# Design review: a minibinder against a Trm112 family protein

The target is a Trm112 family protein from Thermoprotei.

Target sequence: MRYALLNLLACPMCKEFPLKLYVFEKKLLDKKFKVQTPFCDLYCGLKSKYIKEVKREELNCAECVRIDIISGVIICPRCGRWYPIIDSIPWMYPDARRKHPRIKSKEEEFIRKYWDVLPQEVKSKVDVRPE

Starting binder sequence: NRRDYLFIPLFDENGEIVGLIGIIIIDVDVKELSAEEILEIAKEVLKKYFGIDDPESLKIYEKGFYKYVEEYGIDEFFVNN

Computed backbone of the complex, before any changes:
Amino acid sequence: MRYALLNLLACPMCKEFPLKLYVFEKKLLDKKFKVQTPFCDLYCGLKSKYIKEVKREELNCAECVRIDIISGVIICPRCGRWYPIIDSIPWMYPDARRKHPRIKSKEEEFIRKYWDVLPQEVKSKVDVRPE
Amino acid sequence: NRRDYLFIPLFDENGEIVGLIGIIIIDVDVKELSAEEILEIAKEVLKKYFGIDDPESLKIYEKGFYKYVEEYGIDEFFVNN
Repeated sequence: MRYALLNLLACPMCKEFPLKLYVFEKKLLDKKFKVQTPFCDLYCGLKSKYIKEVKREELNCAECVRIDIISGVIICPRCGRWYPIIDSIPWMYPDARRKHPRIKSKEEEFIRKYWDVLPQEVKSKVDVRPE
Repeated sequence: NRRDYLFIPLFDENGEIVGLIGIIIIDVDVKELSAEEILEIAKEVLKKYFGIDDPESLKIYEKGFYKYVEEYGIDEFFVNN
């Protein structure tokens, strides 16, 4: 996913926007994109600031859109729920759907894989048993 | 101002979900969207926010989207909390 996707993401439970992002892995796409600066209308995900709070000359949106976020965690600042980014895809499931065994297993695998880089606010909310 | 929440599943070529995106839609009742309208929204998300604009990748998504809709219907896109 691009940083720009944060402009569309709200907490599936409490509808809070913008969401907090921690990036664990990213890569640069091997393609140039013809984009306007600012590329985003409201929120700069790369700088974690509203567009109006950032000087236009400090924006490099042509480079930003080439960044693919491979893994990370998205956190609702209101309710503290966390949502993994797995293989470039945010898994934004509401609570009812997260109970499904396949989704729960995938989320547990993610927590074990990235444990050492998880923010403490996520670690305190998970009950993952190693081994 | 009406704000609805639309879930956009990401599909492989077999119609299996490989991820889910929840987005805010303004001034649209998501329950009145057709499958074709949801697909066009999903394609725009793929193009703009994932940089996926090649016809083959979009065709793979479309194929999985319609397989999913045939099996489960479109109600899975309209979770209102």

All structures and binding changes described here come from a computational model that predicts and assesses interfaces, and none is measured.

## K48Q/N81L

In the starting design, the first reference, binder K48 rests against target F39 and makes a backbone hydrogen bond to R2, while binder N81 only grazes P12, M13 and P94. Swapping both leaves predicted binding about the same, and the mutant is not kept. Q48 retains the R2 bond but leaves F39, suggesting that this contact is dispensable here.

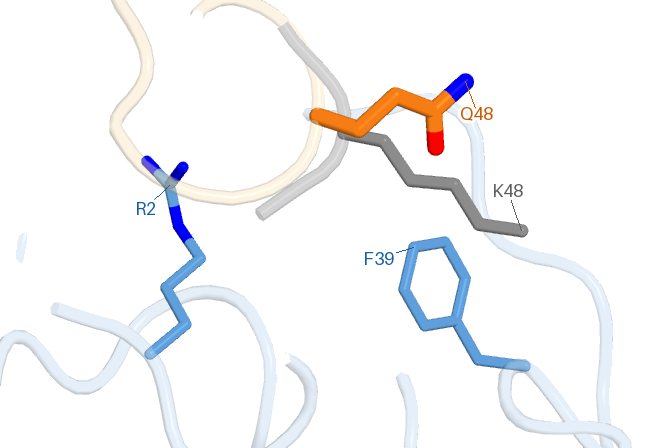
K48Q near target R2 and F39, with the old side chain gray, the new one orange and target residues blue. These views use one predicted model apiece and draw its polar contacts as dashes; only those that persist from model to model count as bonds in the text.

## Y5F/F7I

On the binder's first strand, Y5 touches target A10, C11, P12 and K15 and hydrogen bonds to the A10 backbone, while F7 meets target P12 and P94. Expected affinity hardly moves, so the reference stands. F5 keeps only A10 and K15, and I7 merely brushes R97. Neither original side chain seems essential in this background.

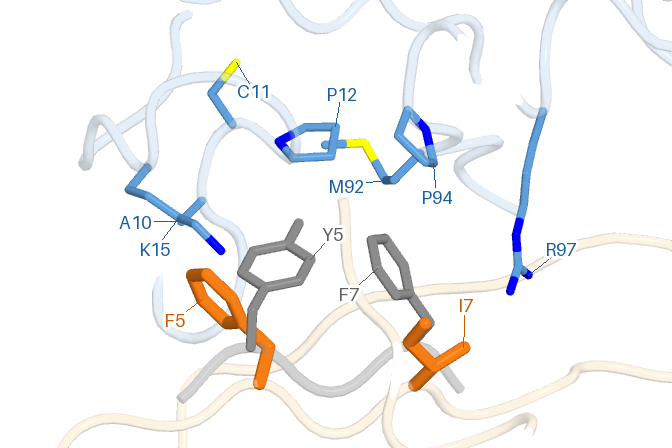
Y5F/F7I with target A10, C11, P12, K15, M92, P94 and R97.

## I8V/E76D

Binder I8, on the first strand, has no lasting target contact, and loop residue E76 forms a salt bridge and a backbone hydrogen bond with target R97. The mutant is predicted to bind much like the reference and is set aside. V8 stays out of the interface, and the shorter D76 keeps the charge and the salt bridge but loses the backbone bond.

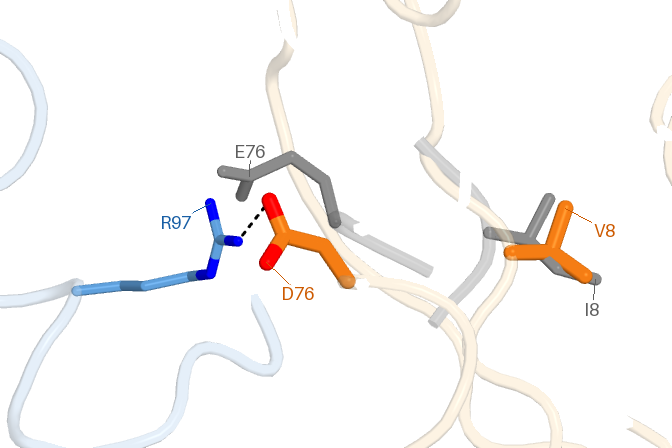
E76D and I8V with target R97.

## L20M/F50Y

Binder L20, on the second strand, pairs with the backbone of target M92 and touches Y93. F50, on the binder's first helix, sits against target M1, L5 and P90. Predicted binding is essentially unchanged, and neither swap is kept. M20 retains Y93 but loses the pairing, while Y50 trades P90 for S88 and hydrogen bonds to its backbone. Gains and losses may cancel.

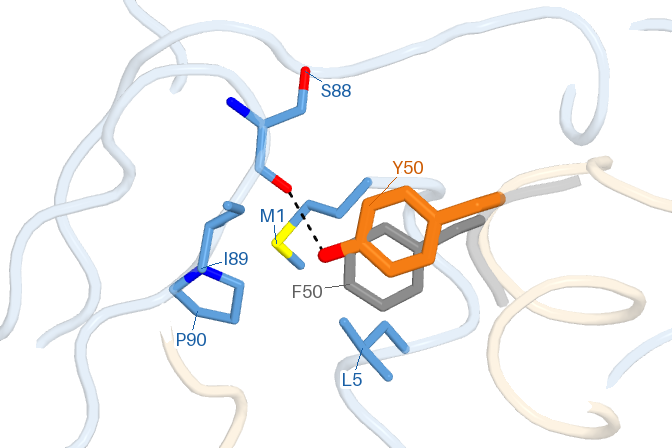
F50Y among target M1, L5, S88, I89 and P90.

## I23V/Y49T

Binder I23, on the second strand, touches target L8. Y49, on the binder's first helix, covers target A4, L5 and L8 and shares a backbone hydrogen bond with R2. These swaps are expected to reduce affinity sharply and are dropped. The model cannot place the mutant reliably, so its contacts are unknown. Shrinking both side chains plausibly uncovers the hydrophobic face of the target's N-terminal helix.

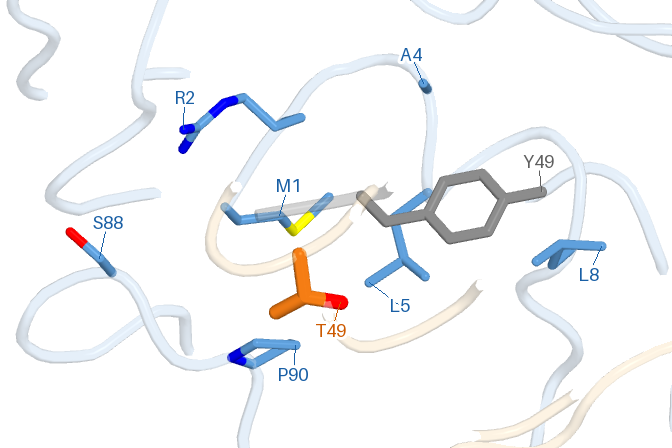
The Y49T site, with target residues including R2, A4, L5 and L8.

## F7V/Y49I

This mutant replaces two binder rings, F7 against target P12 and P94, and Y49 against target A4, L5 and L8. Predicted binding is far weaker, and the reference holds. Again no dependable bound arrangement emerges. Both mutants with a smaller, β-branched residue at position 49 fare alike, which suggests a need for the broad, more helix-compatible tyrosine, although neither isolates that swap.

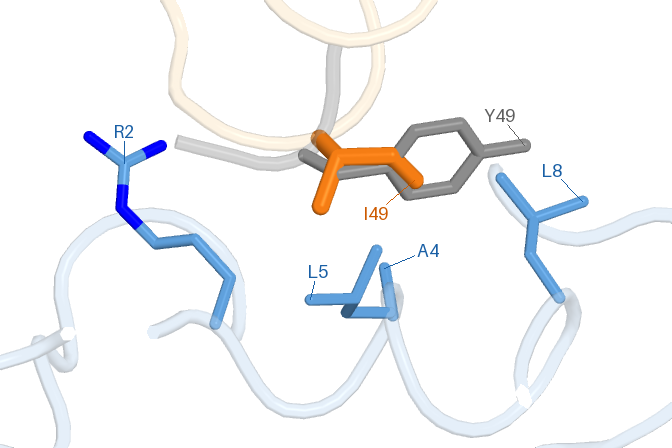
The Y49I site with target R2, A4, L5 and L8.

## E76K

This swap reverses the charge of binder E76, the salt bridge partner of target R97. It has no appreciable effect on expected affinity and is not carried forward. K76 makes no persistent target contact. The bridge probably contributes little, as is common for charge pairs that compete with water.

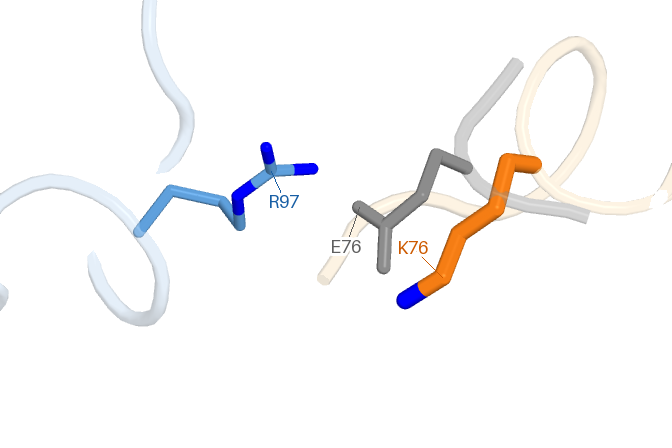
E76K beside target R97.

## Y5L/G19R

Binder Y5 lies along target A10, C11, P12 and K15, and G19, on the second strand, skims target I89, W91 and Y93. Modelled binding stays level, leaving the reference in place. The binder shifts, with L5 against P12 and R19 against I89. Binder V18 loses its hold on I89 and W91, but new contacts from binder F7, L20 and I21 may compensate.

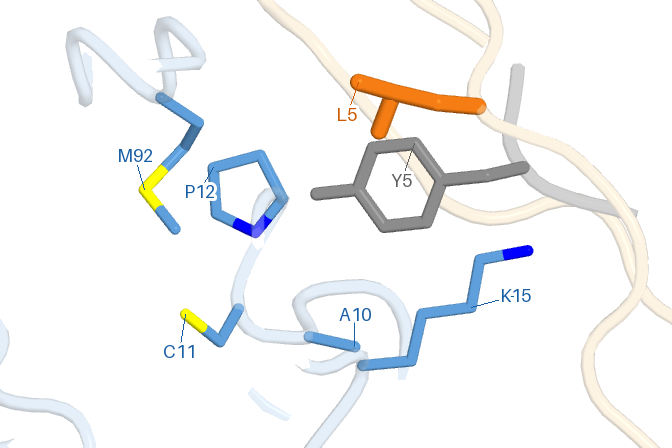
Y5L with target A10, C11, P12, K15 and M92.

## E44N/V79A

Binder E44, on the first helix, has no stable target contact, and loop residue V79 just reaches target K15. Predicted binding is far stronger, and this mutant becomes the reference.

Neither new residue holds a target contact. Elsewhere, binder I21 gains target L9, binder Y68 hydrogen bonds to target R97, and binder Y5 loses its bond to A10. The swaps may help the binder settle differently, but the contacts do not show how, or which swap matters.

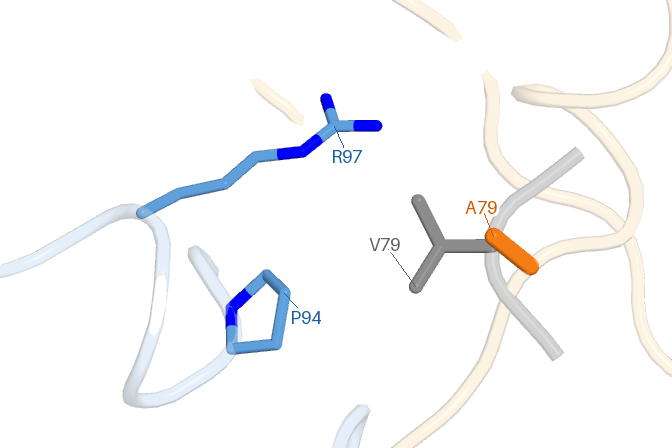
V79A with target P94 and R97.

## Y5L/L20I

In the new reference, binder Y5 touches target A10 and K15, while L20 pairs with the backbones of target P90 and M92 and leans on Y93. Expected affinity falls steeply, so both swaps are discarded. L5 keeps the same partners, but I20 loses the P90 bond, and binder Y68 lets go of R97. Since Y5L is tolerated in an earlier mutant, the likelier cause is β-branching at position 20 disturbing the strand's fit.

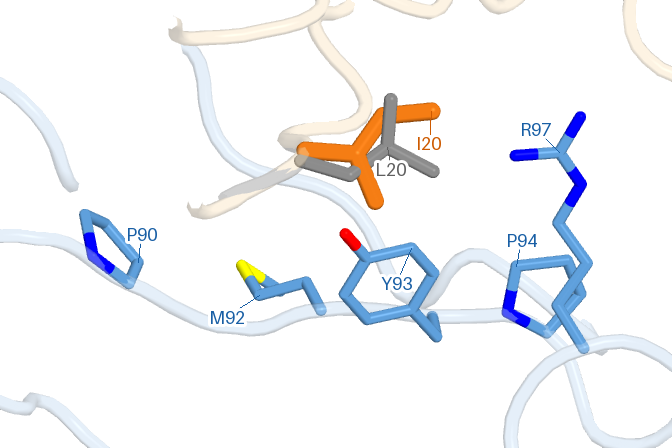
L20I with target P90, M92, Y93, P94 and R97.

## F7I/Y68F

Binder F7 contacts target P12 and P94, and Y68, on the second helix, hydrogen bonds to target R97. The mutant is predicted to bind much more weakly and is rejected. I7 leaves both prolines, F68 lacks the hydroxyl for R97, and binder L20 loses its P90 bond. The earlier tolerance of F7I points toward the hydroxyl, though the F7 ring may matter more in this reference.

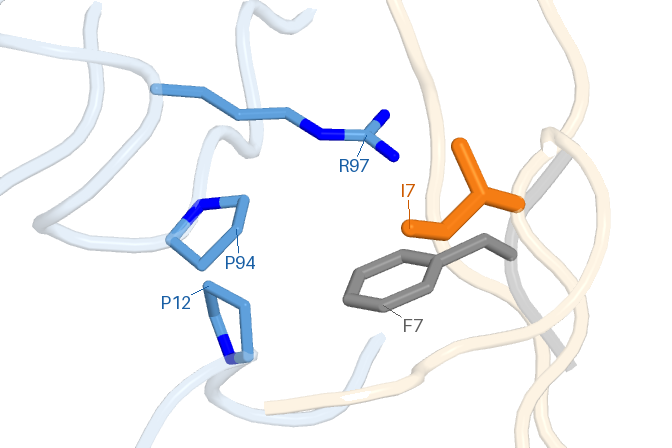
F7I with target P12, P94 and R97.

## I23A/F50Y

Binder I23 rests on target L8, and binder F50 on target M1, L5 and P90. A large loss of affinity is predicted, and the reference is retained. The binder shifts: A23 meets P12, binder I25 pairs with L8, and binder L20 loses both backbone bonds. Y50 bonds to S88 just as it does in the tolerated L20M/F50Y, so the small alanine is the likelier cause, perhaps letting the strand slip.

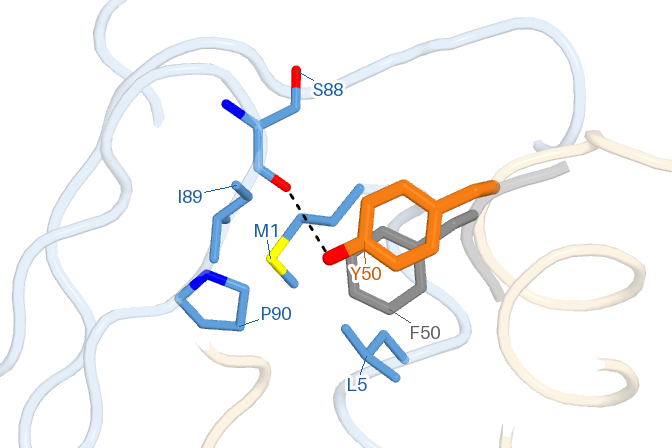
F50Y with target M1, L5, S88, I89 and P90.

## K48R/N81Q

Binder K48 engages target R2 and F39, and in this reference the terminal N81 hydrogen bonds to target K15. The pair is expected to reduce affinity and is not adopted. R48 keeps its partners and adds a bond to the F39 backbone, but Q81 leaves K15 and binder L20 loses its pairing with P90 and M92. Those losses probably outweigh the added bond.

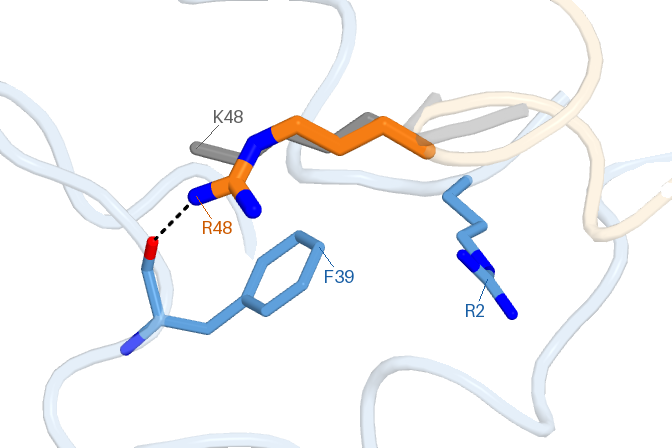
K48R with target R2 and F39.

## I17Q

Binder I17 sits in the loop before the second strand, without a steady target partner. The swap is expected to enhance affinity and joins E44N/V79A in the reference. Q17 lies against target Y93, and binder Y49 gains a hydrogen bond to target N7. A flexible polar side chain may suit this edge of the interface better than a branched hydrophobic one.

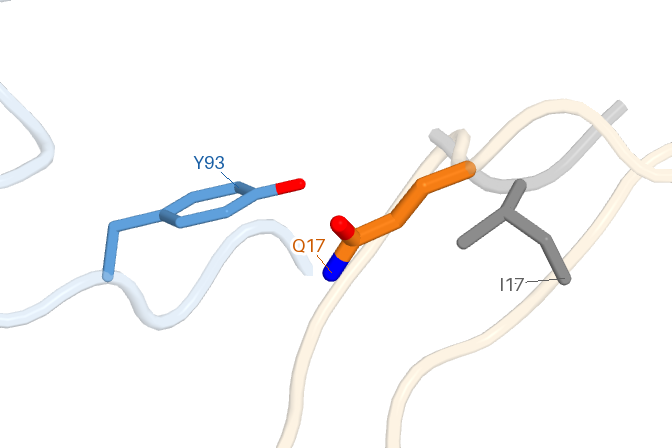
I17Q beside target Y93.

## L10H/Q17M

Binder L10, on the first strand, touches target I89, and binder Q17 touches target Y93. Predicted binding is comparable, so the reference stays. Both contacts survive, and M17 adds a backbone hydrogen bond to target R102. Methionine's showing suggests that reach and flexibility count for more than polarity at position 17.

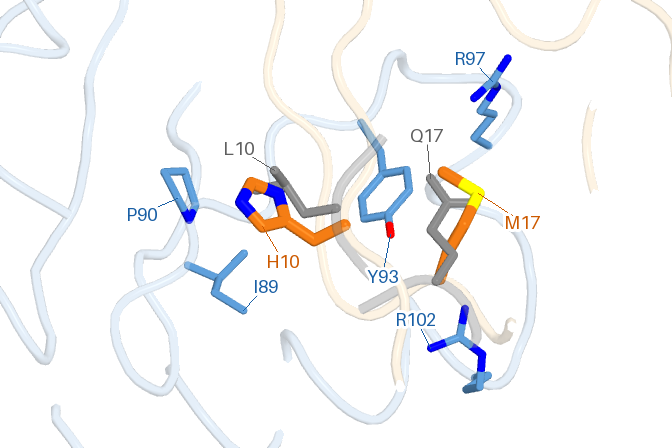
Q17M and L10H with target I89, P90, Y93, R97 and R102.

## L20M/N80F

Binder L20 pairs with target P90 and M92 and contacts Y93, while N80, in the binder's tail, lightly touches target P12 and K15. The model predicts no real change in affinity, and the swaps are left behind. M20 preserves the leucine's interactions, and F80 spreads over target A10, C11, P12 and K15. The contacts do not explain why this added surface brings no benefit.

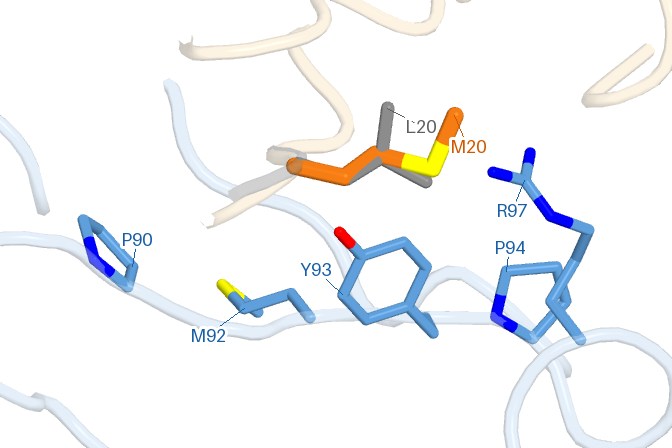
L20M with target P90, M92, Y93, P94 and R97.

## G22T/V69Y

Binder G22, on the second strand, shares a backbone hydrogen bond with target A10, and V69, on the second helix, has no regular target contact. Predicted binding is stronger, making this mutant the reference. T22 keeps the bond and fits against A10 and P12, while Y69 stays off the target. Binder F7 also gains R97, and binder V18 nestles against I89 and W91. Threonine favors strands and may fill space that glycine leaves empty, though an indirect effect of Y69 cannot be excluded.

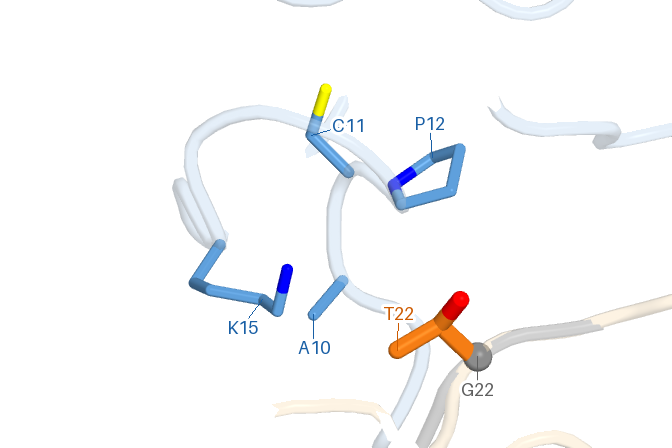
G22T with target A10, C11, P12 and K15.

## L20F/K48R

Binder L20 now touches target Y93 and R97 alongside its backbone pairing, and binder K48 bonds to target R2 and F39. Expected affinity is about equal, and the reference is unchanged. F20 keeps the pairing and adds side-chain contact with M92 and P94, while R48 reproduces the lysine's interactions. Binder F7 loses P94 and R97, so the new ring may simply take over its neighbor's surface.

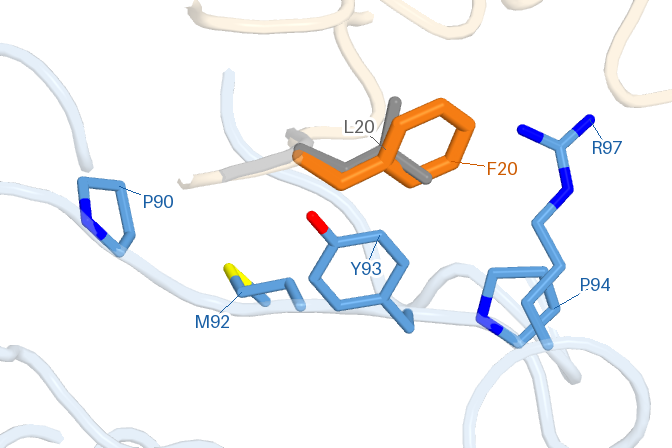
L20F with target P90, M92, Y93, P94 and R97.

## The final design: I17Q/G22T/E44N/V69Y/V79A

The best design overall carries these five swaps, and its predicted binding is far stronger than that of the start, with a confidently modelled interface.

Final binder sequence: NRRDYLFIPLFDENGEQVGLITIIIIDVDVKELSAEEILEIAKNVLKKYFGIDDPESLKIYEKGFYKYYEEYGIDEFFANN

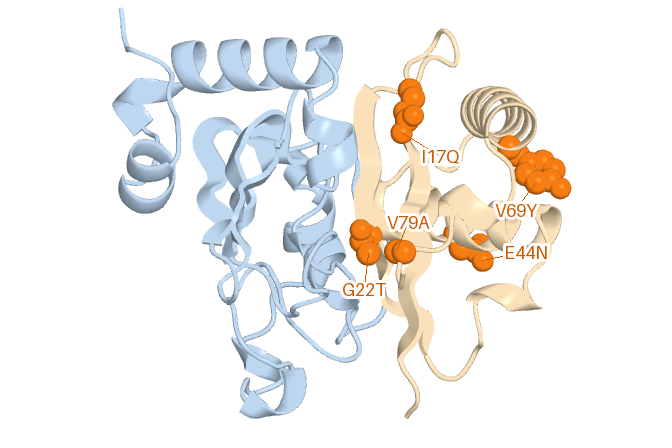
The final complex, with the target pale blue, the binder pale orange and side chains that differ from the start as orange spheres.

## What this target wants from a binder

The predictions favor a binder strand, residues 18 to 24, whose backbone bonds to two target segments: L8 and A10 in one, P90 to Y93 in the other. Position 20 accepts leucine, methionine or phenylalanine, all hydrophobic and unbranched at the β-carbon. Threonine suits position 22, and isoleucines at 21, 23 and 24 cover the hydrophobic patch around target L5, L8 and L9. Binder Y49 and F50 add aromatic cover over the target's N-terminus.

Around this core, the favored design has a long, flexible residue at 17, a ring at 7 against target P12 and P94, and a tyrosine at 68 for target R97. E44N/V79A is worth keeping as a pair, since it brings the largest predicted gain despite its unclear mechanism. Binder Y5 and the E76 salt bridge appear more negotiable.

The predictions argue against small or β-branched residues at 49, alanine at 23, isoleucine at 20, removal of the hydroxyl at 68 and, more mildly, glutamine at 81. Each warning rests on paired swaps. Every mutant with weaker predicted binding that can still be placed loses the backbone bond from binder position 20 to target P90, so the predictions favor preserving that pairing over adding contacts at the rim.